# Editing an antibody interface against an ABM domain protein

The starting design was an antibody Fv, made of heavy-chain (HC) and light-chain (LC) variable domains, set against a largely helical surface of an ABM domain-containing protein from the Bacteroidota/Chlorobiota group. All structures and changes in binding described here are computational predictions, not experimental observations.

Target sequence: MSIEYIRFKIGEEHQFNFVQAIREACKIIAAYPECLNYEIIQCEEDTTLFVWRIAWTSTDAHLNGFRKDKIFEPFYQLMQPFISFIQEMNHYNKIV

Starting design: VH: DVKLVESGGGLVKPGGSLKLSCAASGFTFNYDLISWVRQTPEKRLEWVAIINGFVNGIYYSDSVKGRFTISRDNAKNTLYLQMSSLKSEDTAMYYCTRFGYDEETLKPRSYWGQGTSVTVSS VL: DIQMTQSPASLSASVGETVTITCRASGNINKYLAWYQQKQGKSPQLLVYNANELIDGVPSRFSGSGSGTQYSLKINSLQPEDFGSYYCQHHSSASLTFGGGTKLEIK

A model of the two together, with the target as the first chain:
């Protein structure tokens, strides 16, 4: 199991559209068999900060499965306007 | 297929109340952005109210704030607009709308019902 | 709340002509602008999203442009089915204000 963390900094002027896009994108990844679960959370101390946590069966299932599947194209189109706001995007192993 | 069907419109006197319904089918209602938009007799389009599943996800235009209440029943896949203290300016065709993506192609789509007519007249 | 000023309010044109409809926002909307077409007796239909993204199935003779506070819808080589009313709407916030509309009539 691999945990993907995507940290965004989204200015207030973009948050309405960001939330709409990421909700639709979540419907896409929820339908993909190798996506185990997800959540999107907003920082209480700084409301411009968001974290998207996605659990994949493996990093390979994400990078060589989902990203190479035809379903990725509409997912990318939804998220493309917000990619420049990403502060971190990495895969993590669960330690505890 | 995504379908939205409005009902509950009619003729009402100033100060009266009406409850509009929007029956939705062909998509998962629980987390979508769904809204009420009205078209006046002068053909102006005015947003009325928005509901979504996000925290603090209910918004009203200034012209209806305090008089109208948007709500939803997820079990019935139905959106409501409770209107009270109605004014002649509220006379319009009321549309239920969803901005979203086509359920099969996943491309952007705007879904509108046929509308329900509200007339506020003495 | 962002106000949308749409012009012209009405426009007469012949089939084959090119027309431009404009919208001005009272503040920066960061290209979060939609264009709708409404034919007589029908609900509005989305033509353009995010200022210049043409909705699937909309003819390529339609195009949207603009940034900041100034936006345009251009219709090249008008066809008989293009006559009707057009509305802009910003979607930069939950306050989804429409422009006043443009009635496009056959000359």
């Amino acid at each position: 199991m691999s945990i993907e963390y995507i940290r965004f900094k989204i200015g207030e002027e973009h948050q309405f559209n960001f939330v709409q896009a990421i909700r639709e994108a979540c419907k896409i990844i929820a339908a993909y068999p190798e996506c185990l679960n997800y959540e999107i959370i907003q920082c209480e101390e700084d409301t411009t900060l968001f974290v998207w946590r996605i659990a994949w069966t493996s990093t390979d299932a994400h990078l060589n499965g989902f990203r190479k599947d035809k379903i990725f194209e509409p997912f990318y189109q939804l998220m493309q306007p917000f990619i420049s706001f990403i502060q971190e995007m990495n895969h993590y192993n669960k330690i505890v | 297929d995504v379908k939205l069907v409005e009902s509950g419109g009619g003729l009402v006197k100033p100060g009266g109340s009406l409850k509009l319904s929007c029956a939705a089918s062909g998509f998962t209602f629980n987390y979508d952005l769904i809204s009420w938009v009205r078209q006046t007799p002068e053909k102006r389009l005015e947003w009325v109210a928005i509901i979504n599943g996000f925290v603090n996800g209910i918004y009203y235009s200034d012209s209806v704030k305090g008089r109208f209440t948007i709500s939803r029943d997820n079990a019935k896949n139905t959106l409501y607009l409770q209107m009270s203290s109605l004014k002649s300016e509220d006379t319009a065709m009321y549309y239920c709308t969803r901005f979203g993506y086509d359920e099969e192609t996943l491309k952007p789509r705007s879904y509108w019902g046929q509308g329900t007519s509200v007339t506020v007249s003495s | 709340d962002i106000q949308m000023t749409q012009s012209p309010a009405s426009l007469s044109a012949s089939v084959g002509e090119t027309v431009t409809i404009t919208c001005r926002a009272s503040g920066n909307i960061n290209k979060y602008l939609a264009w709708y077409q409404q034919k007589q007796g029908k609900s509005p239909q989305l033509l353009v999203y995010n200022a210049n993204e043409l909705i699937d199935g909309v003819p390529s003779r339609f195009s949207g442009s603009g940034s900041g506070t100034q936006y345009s819808l251009k219709i090249n080589s008008l066809q008989p089915e293009d006559f009707g009313s057009y509305y802009c709407q910003h979607h930069s916030s939950a306050s989804l204000t429409f422009g006043g509309g443009t009635k496009l009539e056959i000359k």

Numbering is sequential along each chain and follows no antibody scheme. Binder residues carry HC or LC, and unlabeled residues belong to the target.

At one end of the site, LC Tyr32 and LC Asn30 lay against His14, and LC His91 hydrogen-bonded to Asn17. In the middle, HC Leu33, LC Ala94 and LC Leu96 surrounded Phe16. At the other end, HC Tyr101 rested on Glu24 and Leu78, and HC Leu106 on Ile28 and Pro74. Each trial was built on and compared with the best design so far, called the template.

## The loops facing Glu13 to Arg23

Trial 1 made the edit HC Phe54Tyr in CDR-H2, where the phenyl ring had rested on Val19. Predicted affinity was essentially unchanged. The tyrosine lay against Arg23 instead, and HC Tyr31 picked up contact with Lys27. One packing partner seemed to have been traded for another of similar worth.

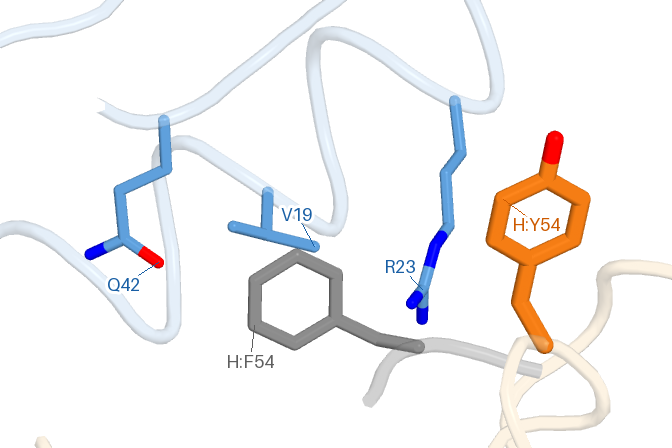
HC Phe54Tyr near Val19, Arg23 and Gln42, with the old side chain in gray, the new one in orange and target residues in blue. Here and below, any dashes link polar atoms that lie close in one sampled model; the text follows the consensus of the predictions, so the two can differ.

In trial 2, HC Leu33Met replaced a CDR-H1 leucine that touched Phe16 and Gln20. The edit was computed to be neutral. Methionine reached the same residues, so one flexible hydrophobic side chain apparently served as well as another.

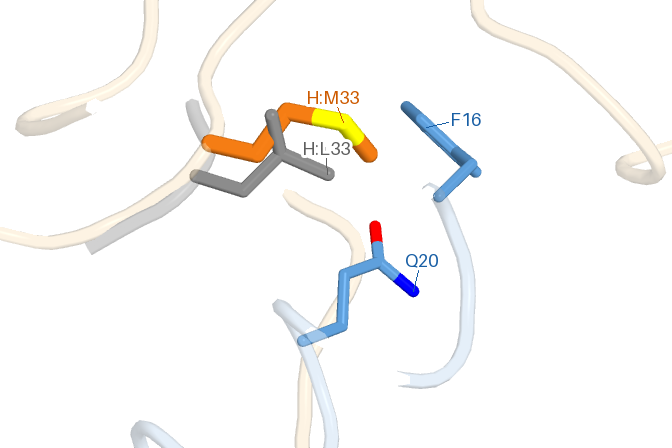
HC Leu33Met beside Phe16 and Gln20.

Trial 3 introduced LC Ser92Gln in CDR-L3, where serine only grazed Glu13, Phe16 and Asn17. Predicted affinity increased, and the variant became the template. Glutamine packed against Glu13, suggesting that its extra length reached surface that serine had left mostly uncovered.

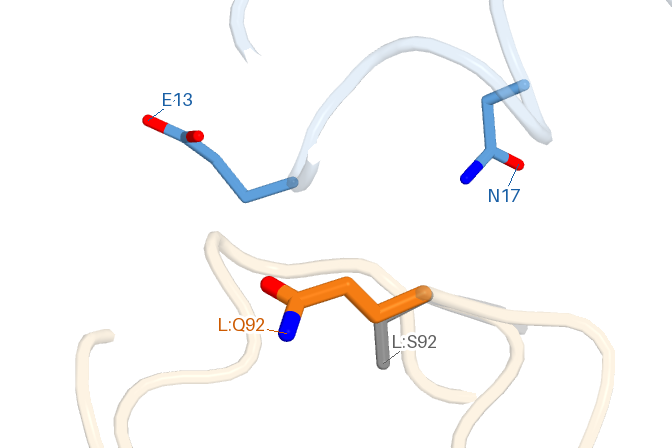
LC Ser92Gln with Glu13 and Asn17.

Trial 4 tested HC Asn52Asp at a CDR-H2 asparagine that made only slight contact with Gln20. This was computed to be favorable and was carried forward. The aspartate formed a salt bridge with Arg23. Because asparagine and aspartate are nearly the same shape, the added negative charge was the likely source of the gain.

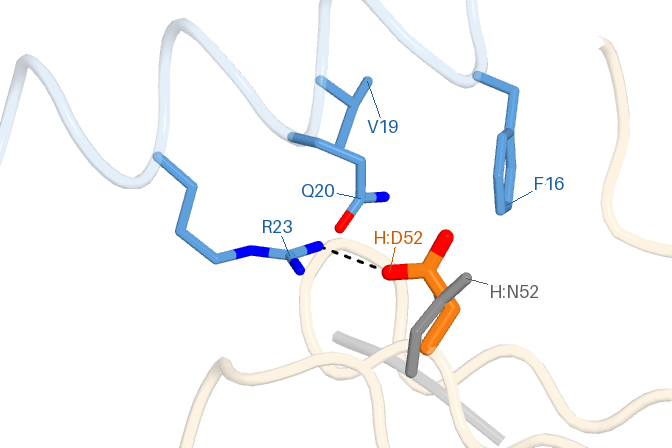
HC Asn52Asp among Phe16, Val19, Gln20 and Arg23.

Trial 5 combined HC Leu33Gln with the reversion LC Gln92Ser. The leucine had been touching Phe16 and Gln20, and the glutamine Glu13. Predicted affinity decreased, so the template stood. HC Gln33 kept only Phe16, while LC Ser92 again just brushed its neighbors. Undoing the earlier gain could explain the decline, leaving the effect of HC Leu33Gln uncertain.

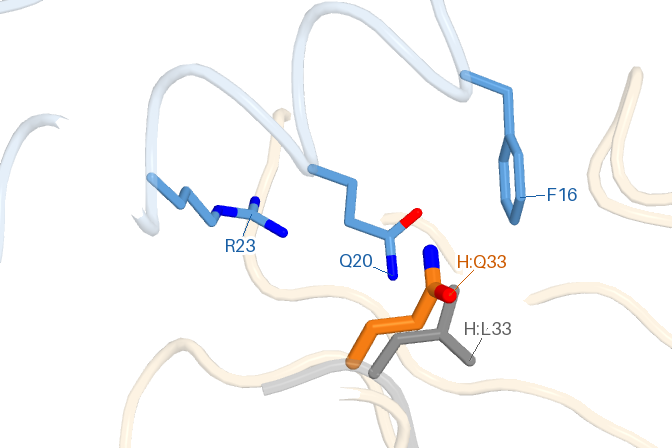
HC Leu33Gln with Phe16, Gln20 and Arg23.

## The heavy-chain side of the interface

In trial 6, HC Gly53Gln added a side chain at a CDR-H2 position with no stable target contact. Predicted affinity stayed about level. The glutamine found no lasting partner either, which probably explained its lack of effect.

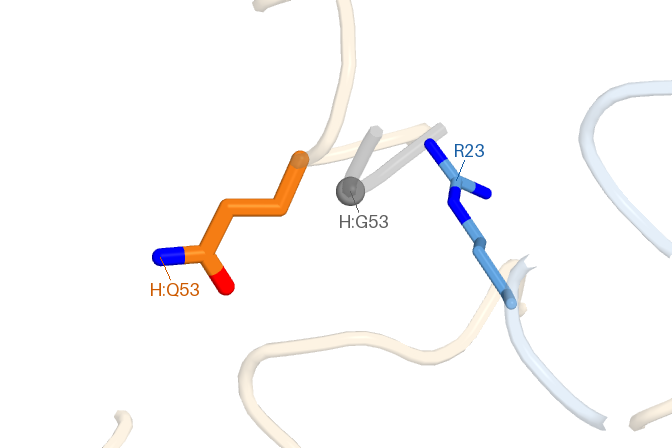
HC Gly53Gln with Arg23.

Trial 7, HC Asp32Pro, replaced a CDR-H1 aspartate that formed a salt bridge with Lys27 but also sat near the like-charged Glu24. The computed effect was negligible. Proline made no steady contact with the target, so losing an attraction and losing a repulsion may have roughly canceled.

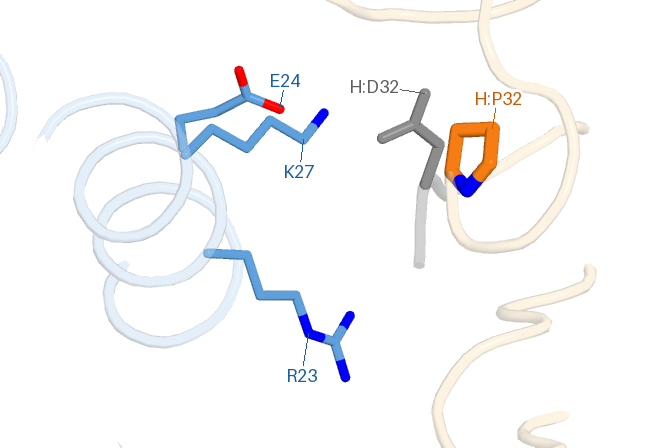
HC Asp32Pro near Arg23, Glu24 and Lys27.

Trial 8 paired HC Gly53Ser with HC Leu106Tyr. The glycine had no regular partner, whereas the CDR-H3 leucine lay on Ile28 and Pro74. The pair was computed to be favorable, and both edits entered the template. HC Ser53 still made no steady contact, but HC Tyr106 kept the leucine's partners and also reached Ile71. Broader coverage of this hydrophobic patch was a plausible reason, although neither edit was tested alone.

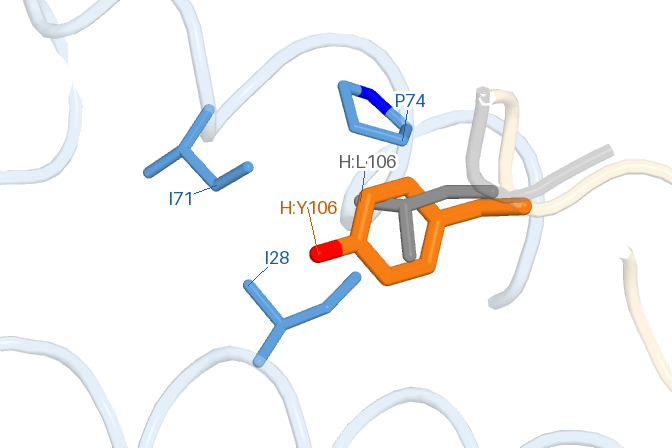
HC Leu106Tyr against Ile28, Ile71 and Pro74.

Trial 9 made HC Phe54Leu. In the current template, the phenylalanine touched Val19, Ile22 and Arg23. Predicted affinity hardly moved. Leucine retained only Arg23, implying that the ring's other contacts contributed little.

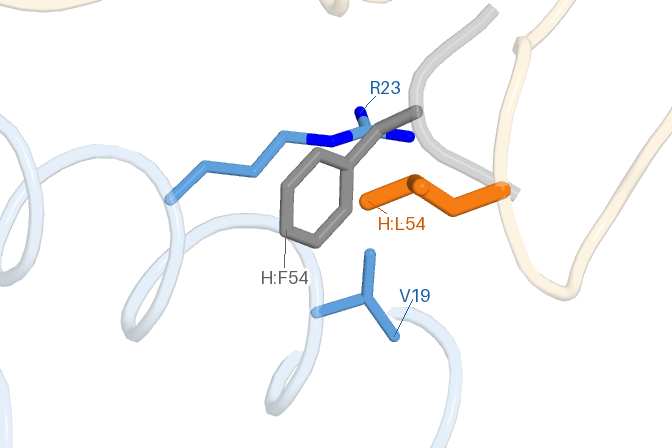
HC Phe54Leu near Val19 and Arg23, with the old binder laid onto the new pose.

## Both chains along the helix from Glu13 to Lys27

Trial 10 joined HC Tyr31Arg to LC Gln92Thr. The tyrosine packed on Lys27 and made a backbone hydrogen bond to Arg23, and the glutamine lay against Glu13. Together the edits were computed to make little difference. HC Arg31 only skimmed Arg23, and LC Thr92 only skimmed Glu13, Phe16 and Asn17. The contacts did not explain why these losses were tolerated, and the result cautioned against treating packing on Glu13 as essential.

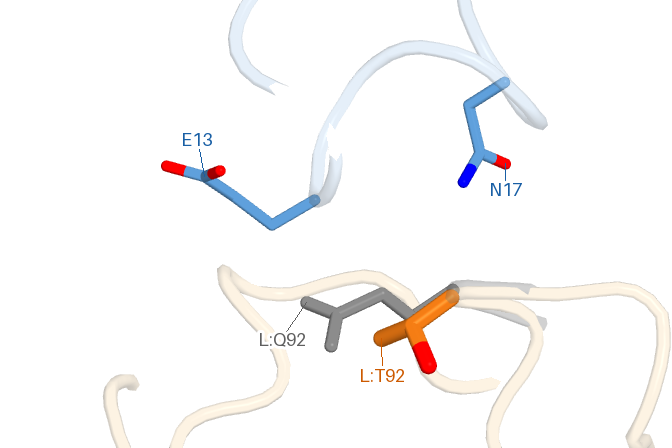
LC Gln92Thr with Glu13 and Asn17.

In trial 11, HC Leu33Arg accompanied LC Tyr32His. The leucine now touched only Phe16, while the CDR-L1 tyrosine hydrogen-bonded to His14 and packed on His14 and Asn17. Predicted affinity decreased sharply, and the pair was discarded.

HC Arg33 packed on Phe16 and hydrogen-bonded to its backbone, but sat near the positive Arg23. LC His32 packed on and hydrogen-bonded to Asn17, without holding His14. Elsewhere, LC Asn30 also lost His14, and LC Gln92 exchanged its packing on Glu13 for a hydrogen bond to that residue's backbone. HC Phe54 gained Ile40, and HC Phe99 gained Gln20. Either charge repulsion or the release of His14 could have been responsible, and this trial could not separate them.

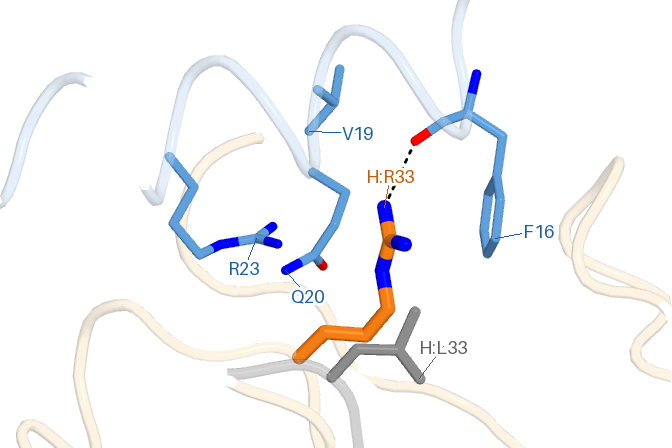
HC Leu33Arg among Phe16, Val19, Gln20 and Arg23.

Trial 12 tested HC Phe54Thr, again replacing the ring that lay on Val19, Ile22 and Arg23. The edit was computed to be neutral. Threonine packed on Arg23 and hydrogen-bonded to it, so a small polar residue was evidently tolerated here too.

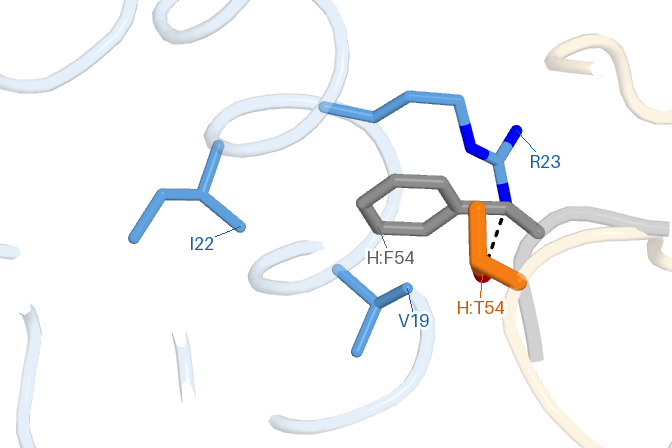
HC Phe54Thr with Val19, Ile22 and Arg23.

Trial 13 replaced the same ring, with the same partners, through HC Phe54Arg. There was no appreciable change in predicted affinity. The arginine made only glancing contact with Arg23. Such indifference to size, polarity and charge suggested that this position bore little of the interface.

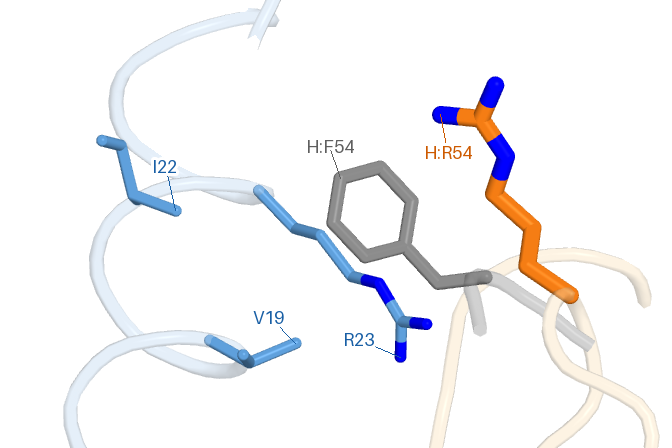
HC Phe54Arg with Val19, Ile22 and Arg23.

Trial 14 made LC Tyr32Arg alone, replacing the tyrosine that engaged His14 and Asn17. This was computed to be strongly unfavorable. Arginine packed only on Asn17. As in trial 11, LC Asn30 lost His14 and LC Gln92 switched from packing on Glu13 to bonding with its backbone. The shared pattern suggested that the tyrosine's ring and hydroxyl held His14 and helped seat the neighboring light-chain residues.

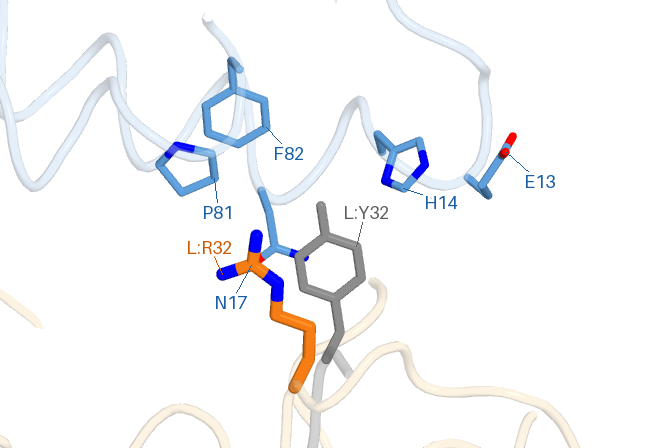
LC Tyr32Arg with Glu13, His14, Asn17, Pro81 and Phe82.

Trial 15 introduced LC Ser93Asp at a CDR-L3 serine that lightly touched Phe16. Predicted affinity remained much the same. Aspartate was equally peripheral and formed no salt bridge, which may be why its charge brought no benefit. LC Ala94 lost its packing on Phe16 and HC Tyr31 its backbone bond to Arg23, at no evident net cost.

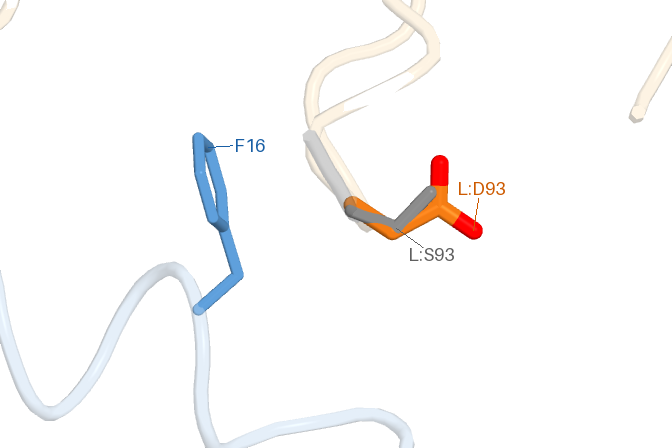
LC Ser93Asp beside Phe16.

Trial 16 combined HC Leu33Arg with HC Phe54Tyr. The leucine had touched Phe16, and the phenylalanine Val19, Ile22 and Arg23. Predicted affinity increased, and both edits were kept. HC Arg33 hydrogen-bonded to the Phe16 backbone and packed on Phe16 and Val19, despite remaining near Arg23. HC Tyr54 lay on Arg23, HC Phe99 gained Gln20, and HC Tyr31 lost its backbone bond.

Arginine's long chain may have supplied both packing and a hydrogen bond, with HC Asp52 perhaps easing the repulsion. HC Phe54Tyr had been neutral alone, but on an earlier template, so the credit belonged to the pair. The result also pointed to LC Tyr32His as the likelier cause of the drop in trial 11.

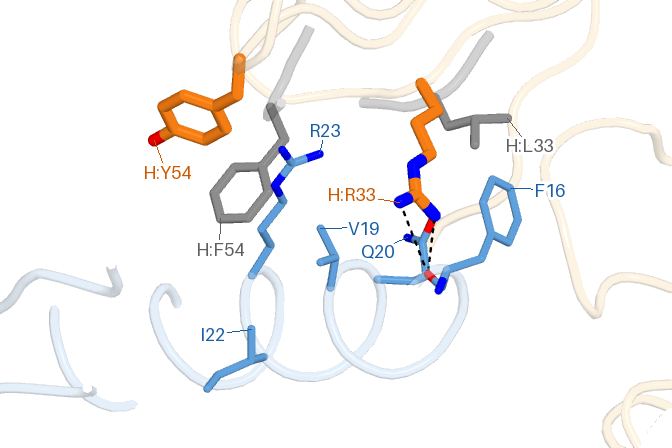
HC Leu33Arg and HC Phe54Tyr with Phe16, Val19, Gln20, Ile22 and Arg23.

## The assembled interface

The design from trial 16 was the best overall, with a confidently modeled interface and a large increase in predicted affinity over the start. It carried HC Leu33Arg, HC Asn52Asp, HC Gly53Ser, HC Phe54Tyr, HC Leu106Tyr and LC Ser92Gln.

Final design: VH: DVKLVESGGGLVKPGGSLKLSCAASGFTFNYDRISWVRQTPEKRLEWVAIIDSYVNGIYYSDSVKGRFTISRDNAKNTLYLQMSSLKSEDTAMYYCTRFGYDEETYKPRSYWGQGTSVTVSS VL: DIQMTQSPASLSASVGETVTITCRASGNINKYLAWYQQKQGKSPQLLVYNANELIDGVPSRFSGSGSGTQYSLKINSLQPEDFGSYYCQHHQSASLTFGGGTKLEIK

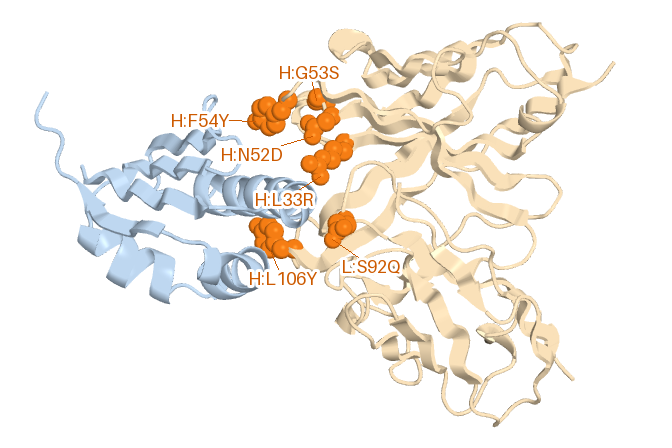
The whole final complex, with the target in pale blue, the binder in pale orange and side chains that differ from the start as orange spheres.

## What the target asks of a binder

The predictions favor tyrosine at LC 32 to hold His14 and Asn17, and aspartate at HC 52 to pair with Arg23. They also favor glutamine over serine at LC 92, beside Glu13. With the weaker support of paired edits, they favor a broad aromatic side chain at HC 106, over Ile28, Ile71 and Pro74, and arginine at HC 33, reaching the Phe16 backbone, alongside HC Tyr54. The contacts of LC His91 with Asn17, LC Leu96 with Phe16, and HC Tyr101 with Glu24 and Leu78 were present in both the starting and final designs, but these positions went untested.

HC 54 accepted varied chemistry, and single edits at HC 32, HC 53 and LC 93 changed little. The predictions argue most strongly against replacing LC Tyr32, since both variants that did so let go of His14 and lost much of their computed affinity.